# Designing a minibinder against the UPF0235 protein L21SP4_01839

The target was L21SP4_01839, a UPF0235 protein from a bacterium of the PVC group; the sequence used may represent one domain of it.

Target sequence: MPWLSQTDDGVVLRVRVSPRSSKTGVQGEYGDELKIRLQSPPVDGKANKALLKFLAEKLGTAPGCLELRSGERGRSKRILVRGLGCEDIRRKLT

The site combined strands, loops and a short stretch of helix. It was rich in arginine and lysine, and its loops included P19, P41, P42 and V43. The starting design was a helical minibinder of 78 residues that had no reliably predicted position on the target.

Starting binder: SEFLEQFIAELYAEYYERYGGFGNFELRFSRFLEQNSSLIARLERAIENGASDDEIDDIKDQIDDALERFARDLERQR

This is the structural model for those sequences.
Amino acid sequence: MPWLSQTDDGVVLRVRVSPRSSKTGVQGEYGDELKIRLQSPPVDGKANKALLKFLAEKLGTAPGCLELRSGERGRSKRILVRGLGCEDIRRKLT
Amino acid sequence: SEFLEQFIAELYAEYYERYGGFGNFELRFSRFLEQNSSLIARLERAIENGASDDEIDDIKDQIDDALERFARDLERQR
Repeated sequence: MPWLSQTDDGVVLRVRVSPRSSKTGVQGEYGDELKIRLQSPPVDGKANKALLKFLAEKLGTAPGCLELRSGERGRSKRILVRGLGCEDIRRKLT
Repeated sequence: SEFLEQFIAELYAEYYERYGGFGNFELRFSRFLEQNSSLIARLERAIENGASDDEIDDIKDQIDDALERFARDLERQR
């Protein structure tokens, strides 16, 4: 499962974001990334906050358990998830 | 159309905020619109014809892919 990687710090999620979409949700796998649609406008900080909020709600965890590791200004992002295993994350996002 | 004009204006404003100080921004944005005119026309037609949300979002995603390339080109040429 190429969009999840176990690390010493937690599980790293590789996502590709589509802003300005008609709805917020997981679209599916695209190559080695999980594609996520957001309704938010493409304002840097707001789009990232919306992404982390959506993921925390979907995973049933607090936003503080999620950390943006790369892709602050791009569509491809790496997000660290603490406190959940790869299998739990896969089930909740697919 | 009203939607298309608004969509292009929003794209321009977003990229102008970040890249408007680059000397070639206006030329490159104009070229971006020309190079992607078919795709943008497809978006307009899809909306006018009441296409599904999924179809419209797919066209927008293709436009976003092209915008990502445009931004990279601006950064290389600044």

None of the binders was made or tested, so all structures and binding effects here are predictions.

## Candidate 1: L11Y, E14Y, D53Q and D57Q

L11Y and E14Y in the binder's first helix, with D53Q and D57Q in its third, weakened predicted binding. Three acids were removed, plausibly a drawback against a basic site, but neither design docked reliably enough to show a cause. The starting design was kept.

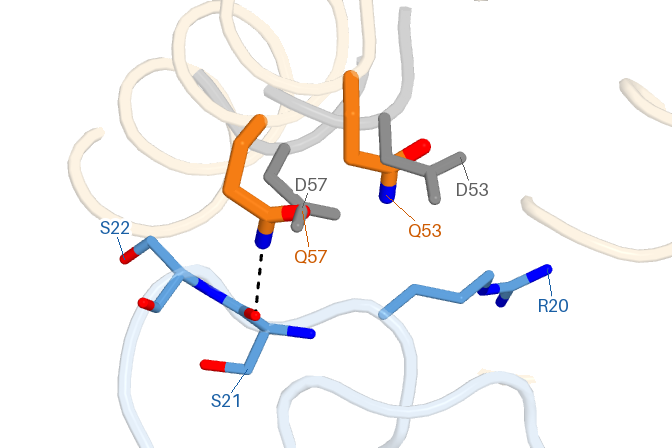
D57Q and D53Q near target R20, S21 and S22, with the old binder overlaid on the new pose, old side chains gray, new ones orange and target residues blue. Throughout, dashed lines are the polar contacts of just the one model drawn; a bond that most other predictions lack is treated as absent in the text.

## Candidate 2: E14D and E68Y

Shortening a first-helix acid with E14D and adding a third-helix ring with E68Y left predicted binding about the same. The binder's placement remained uncertain, and neither change was retained.

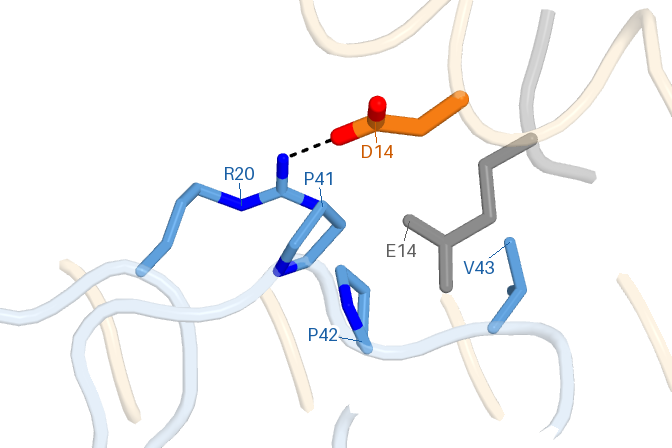
E14D beside target R20, P41, P42 and V43.

## Candidate 3: L11M, E14D, D64S and D65T

With L11M and E14D in the first helix and D64S and D65T in the third, the candidate underperformed the starting design in silico. Small alcohols replaced two acids, but no dependable pose emerged to explain the decline.

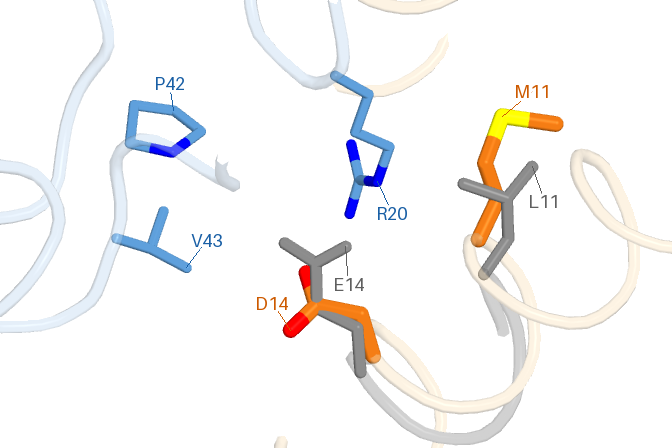
E14D and L11M near target R20, P42 and V43.

## Candidate 4: Q6R and D64M

The candidate carrying Q6R and D64M was expected to be a much stronger binder, and it became the best design so far. It now had a defined pose, in which M64 on the third helix rested against target P19. Methionine probably suited the nonpolar proline ring better than a charged aspartate had. Binder R6, on the first helix, made no lasting contact, although the two changes were never tested apart.

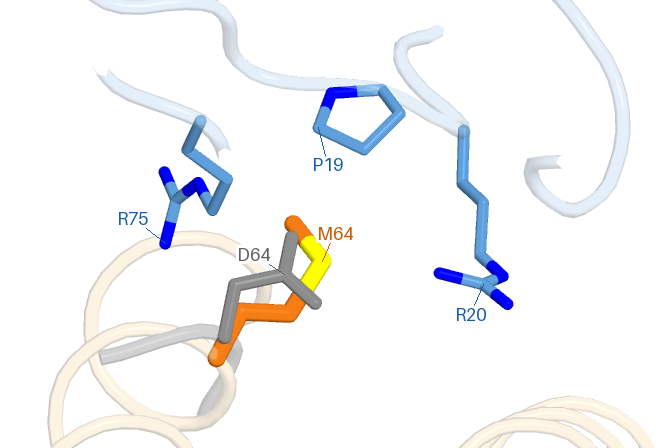
D64M beside target P19, R20 and R75.

## Candidate 5: D61P and E68D

Two third-helix changes, D61P and E68D, were predicted to be severely damaging. Binder D61 had hydrogen-bonded to target S18 and formed salt bridges with K35 and R75, while binder E68 had paired with target R16. Proline removes the charge and tends to disrupt a helix, and aspartate has less reach than glutamate. Either could have contributed to the loss of a reliable pose.

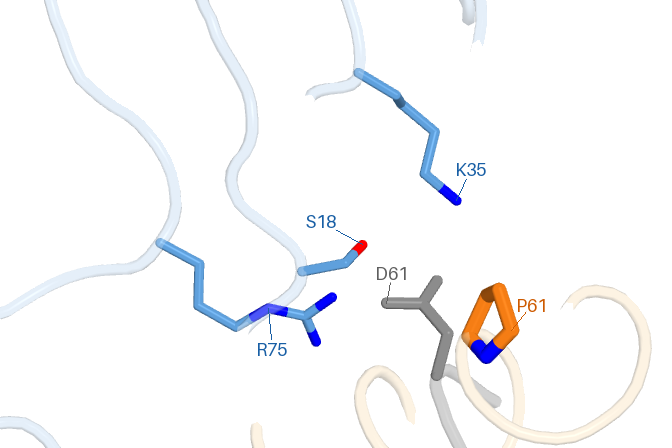
D61P near target S18, K35 and R75, with the variant overlaid on the earlier pose.

## Candidate 6: F7L, L11A, M64E and E68R

Predicted binding was far weaker with F7L, L11A, M64E and E68R. On the binder's first helix, L11 had lain against target R20 and F7 had grazed it; both became smaller. On the third, an acid replaced the methionine at target P19, and a positive charge replaced the partner of target R16. Each change was plausibly unfavorable, and together they left no defined pose.

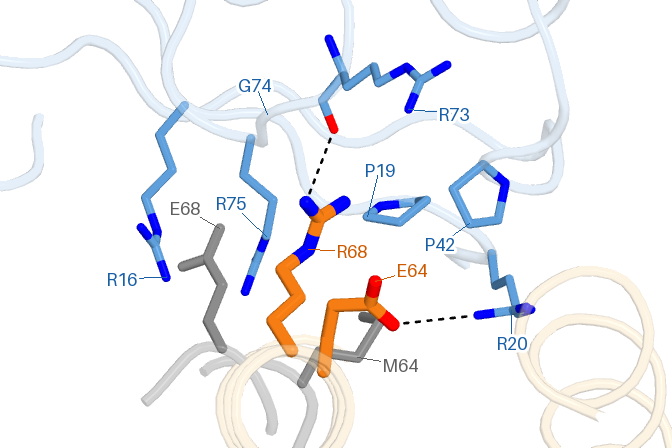
E68R and M64E near target R16, P19, P42 and R75.

## Candidate 7: E10I, E14D, E26D and E68Y

E10I, E14D, E26D and E68Y together outperformed the best design so far by a wide margin in silico, and all were carried forward. Binder Y68 exchanged the salt bridge to target R16 for broad packing against P19, P42, R73, G74 and R75. On the first helix, I10 packed against target R20 in place of a salt bridge, while D14 kept its bridge to R20 and also met P42. Binder D26, on the second helix, stayed clear of the target.

Elsewhere, binder Y15 reached target P42 and V43, and binder E17 paired with target K46. Better coverage of the proline-bearing loops was a likely benefit. E14D and E68Y had made little difference in candidate 2, so their value may have depended on the other changes.

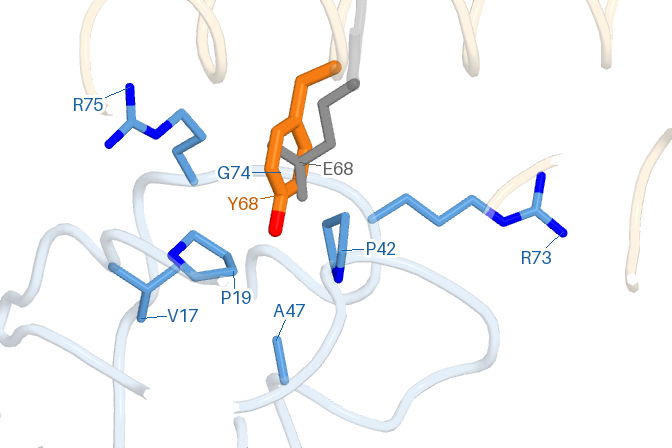
E68Y among target P19, P42, R73, G74 and R75, with the old binder overlaid on the new pose.

## Candidate 8: M64Y

M64Y, in the third helix, gave a candidate expected to be a weaker binder. Tyrosine touched the same target residues as methionine, P19, R20 and P42, but binder E17 lost its salt bridge to target K46 and binder D57 its packing on target R37. The stiffer, bulkier ring may have shifted the binder. Methionine was retained.

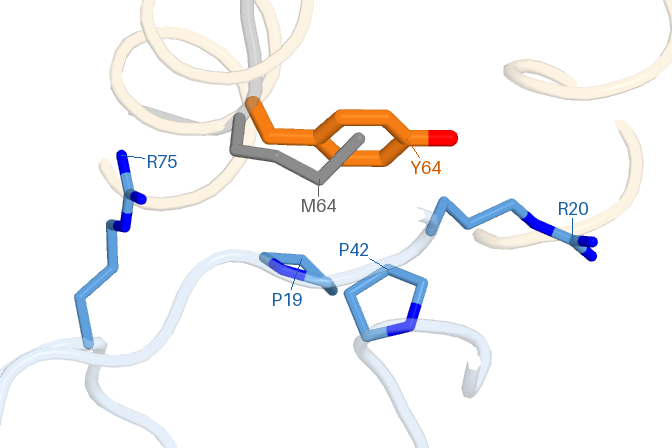
M64Y beside target P19, R20, P42 and R75.

## Candidate 9: I10F

The first-helix change I10F was predicted to be damaging. Phenylalanine lay against target R20 as isoleucine had, gaining no new partner, while binder R18 stopped packing against target D44. The contacts offered little explanation beyond that, and isoleucine stayed.

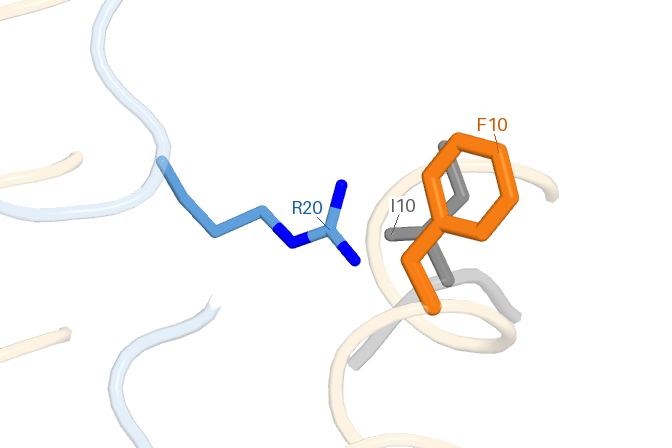
I10F beside target R20.

## Candidate 10: Y68E

Restoring the third-helix glutamate with Y68E made predicted binding much weaker. The acid regained its salt bridge to target R16 and hydrogen-bonded to the backbone of R75, but gave up the tyrosine's contacts with P19, P42, R73 and G74. Binder R18 also lost touch with target V43 and D44. This single change suggested that a ring spanning the loops was worth more than an extra charge pair.

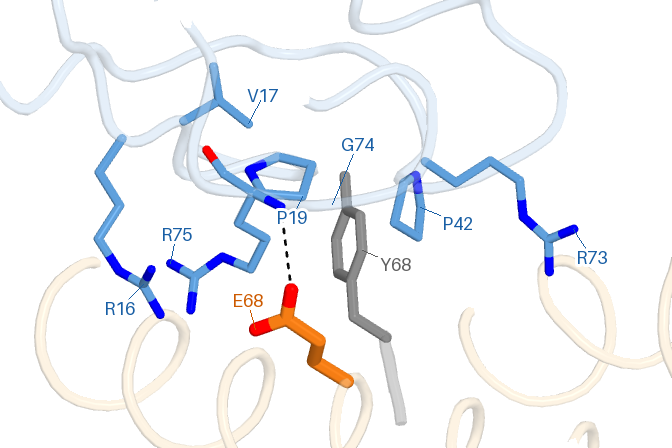
Y68E among target R16, P19, P42, R73 and R75.

## Candidate 11: R18V

R18V, in the binder's first helix, was predicted to be advantageous and gave the new best design so far. The arginine had formed a salt bridge with target D44 but also sat close to the like charge of target R73. Valine kept the packing against target V43 and D44 without any charge. Relief of repulsion apparently outweighed the lost bridge.

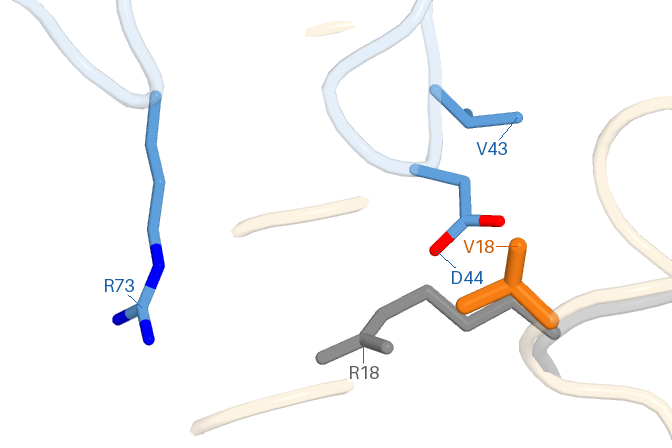
R18V near target V43, D44 and R73.

## Candidate 12: I10D, D14Y, M64W and Y68E

The combination of I10D, D14Y, M64W and Y68E underperformed badly in silico. It removed the isoleucine and the acid with which the first helix held target R20, and it replaced both third-helix residues lying over target P19 and P42. No reliable pose remained. Y68E had been harmful alone, so the share of the other changes was unclear.

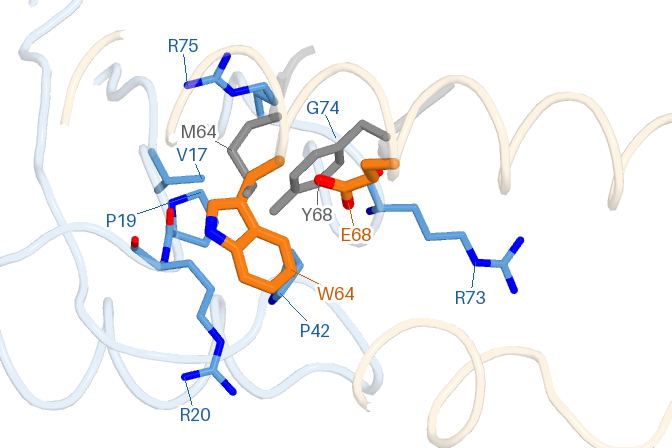
Y68E and M64W near target P19, R20, P42 and R75, with the variant overlaid on the earlier pose.

## Candidate 13: V18S, Y19W, D57L and D65Q

Predicted binding fell sharply with V18S, Y19W, D57L and D65Q, and the pose became uncertain. On the third helix, D57 had hydrogen-bonded to the side chain and backbone of target S22 and paired with R37, while D65 had bridged target R16 and R75. Neutral replacements could not form those salt bridges, a likely cost. The first-helix changes also altered binder V18, which had packed on target V43 and D44, and binder Y19, which had only brushed V43.

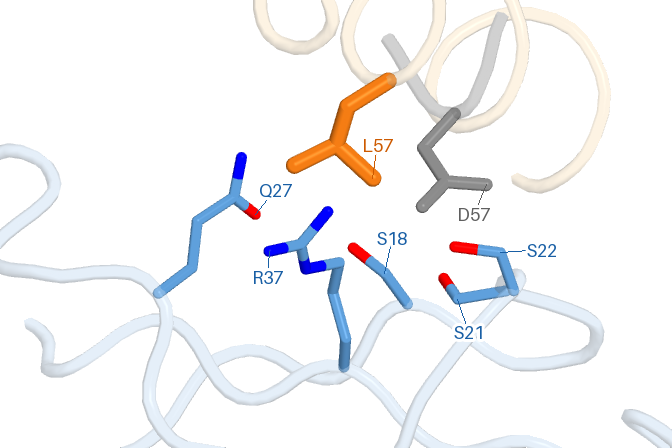
D57L near target S21, S22 and R37, with the variant overlaid on the earlier pose.

## Candidate 14: Y15M and D53Q

A candidate with Y15M and D53Q was expected to be a far weaker binder. On the first helix, methionine only skimmed target P42 and V43, where tyrosine had packed. On the third, Q53 lost the aspartate's contact with target S22, and binder D57 lost its packing on S21 and S22 and its hydrogen bond to the S22 backbone. Two separate parts of the interface loosened, so neither change could take all the blame.

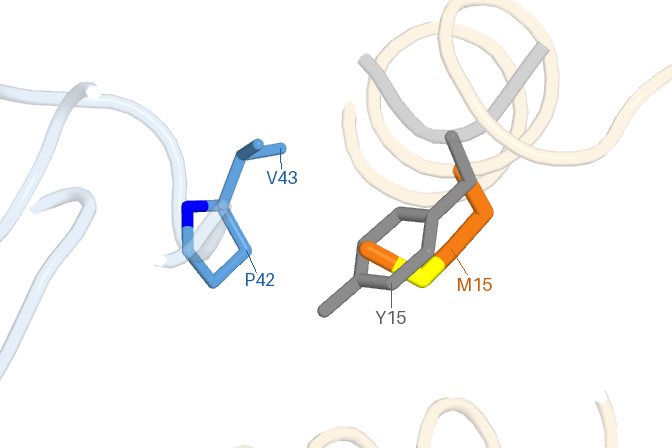
Y15M beside target P42 and V43.

## Candidate 15: D14E, Y19R, D53E and K60M

D14E and Y19R in the first helix, with D53E and K60M in the third, were predicted to be highly damaging. Binder D14 had paired with target R20 while fitting against P41 and P42, and binder D53 had rested on target S22. Longer acids may have fitted less well, and the new arginine added positive charge near a basic site. Binder Y19 and K60 had made only glancing contacts. Without a dependable pose, the cause stayed open.

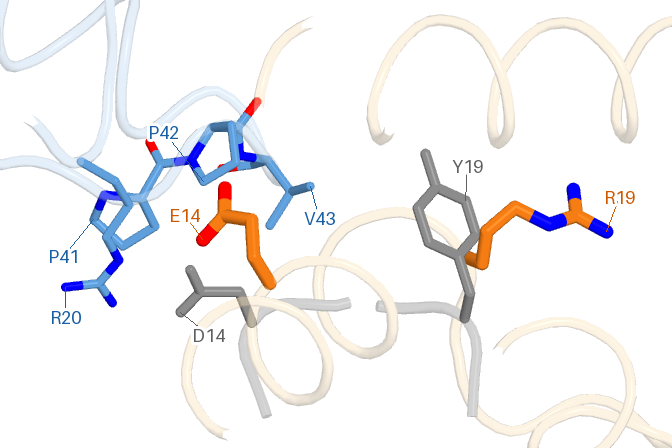
D14E and Y19R near target R20, P41, P42 and V43, with the variant overlaid on the earlier pose.

## Candidate 16: L4V, I40F, I47K and D73E

Predicted binding was stronger with L4V, I40F, I47K and D73E, making this the best design so far. These binder positions, spread over all three helices, had no persistent target contact before or after. However, binder R72 now packed against target R73 and hydrogen-bonded to its backbone, despite their like charges. The gain was presumably indirect, perhaps through altered packing of the helices.

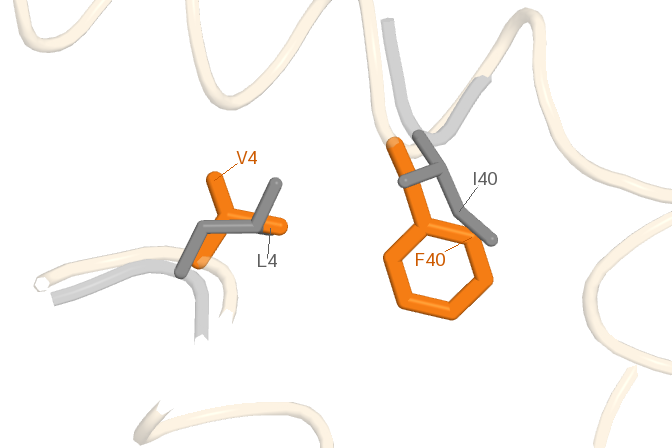
L4V and I40F, with no target residue near enough to be drawn.

## Candidate 17: Y68E

In this background, Y68E again underperformed heavily in silico. The third-helix tyrosine had packed against target P19, P42, G74 and R75 and hydrogen-bonded to the backbone of P42. Glutamate merely brushed target R73, and binder R72 lost its packing there. The ring again appeared to provide coverage that an acid could not.

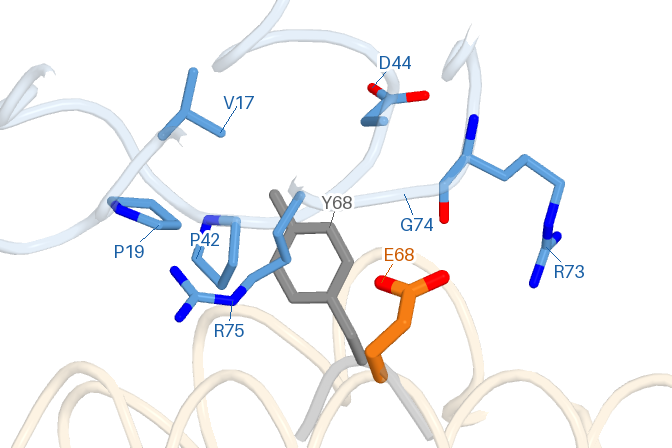
Y68E among target P19, P42, R73, G74 and R75.

## The final design and the target's preferences

Candidate 16 was the best overall, with a confidently modelled interface and far stronger predicted binding than the start. It carried L4V, Q6R, E10I, E14D, R18V, E26D, I40F, I47K, D64M, E68Y and D73E.

Final binder: SEFVERFIAILYADYYEVYGGFGNFDLRFSRFLEQNSSLFARLERAKENGASDDEIDDIKDQIMDALYRFARELERQR

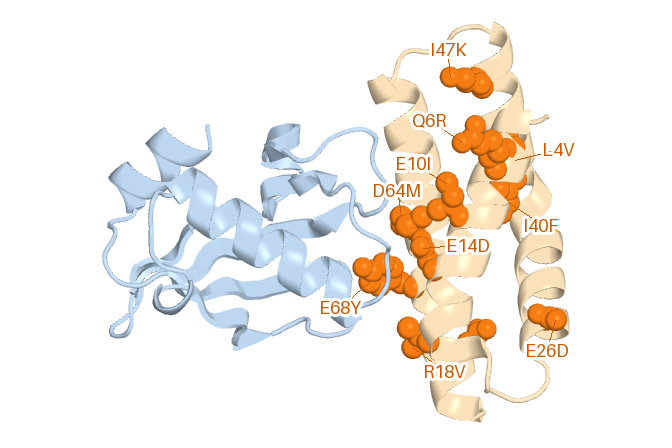
The final complex, with the target pale blue, the binder pale orange and side chains that differ from the start as orange spheres.

The predictions favored nonpolar and aromatic cover for target P19, P42 and V43, supplied by binder Y15, V18, M64, L67 and Y68. Single changes supported tyrosine over glutamate at binder position 68, flexible methionine over tyrosine at 64, and valine over arginine at 18. Beside target R20, isoleucine was preferred to phenylalanine at binder position 10.

Around this patch, the modelled interface used binder acids to meet target bases: D14 with R20, E17 with K46, D54 and D57 with R37, D61 with K35 and R75, D65 with R16 and R75, and E75 with R73. None of these acids was changed alone, so their individual worth remained uncertain.

On the whole, the predictions favored keeping those acids while avoiding an acid at binder position 64 or 68, a positive charge at 18, and extra aromatic bulk at 10 or 64.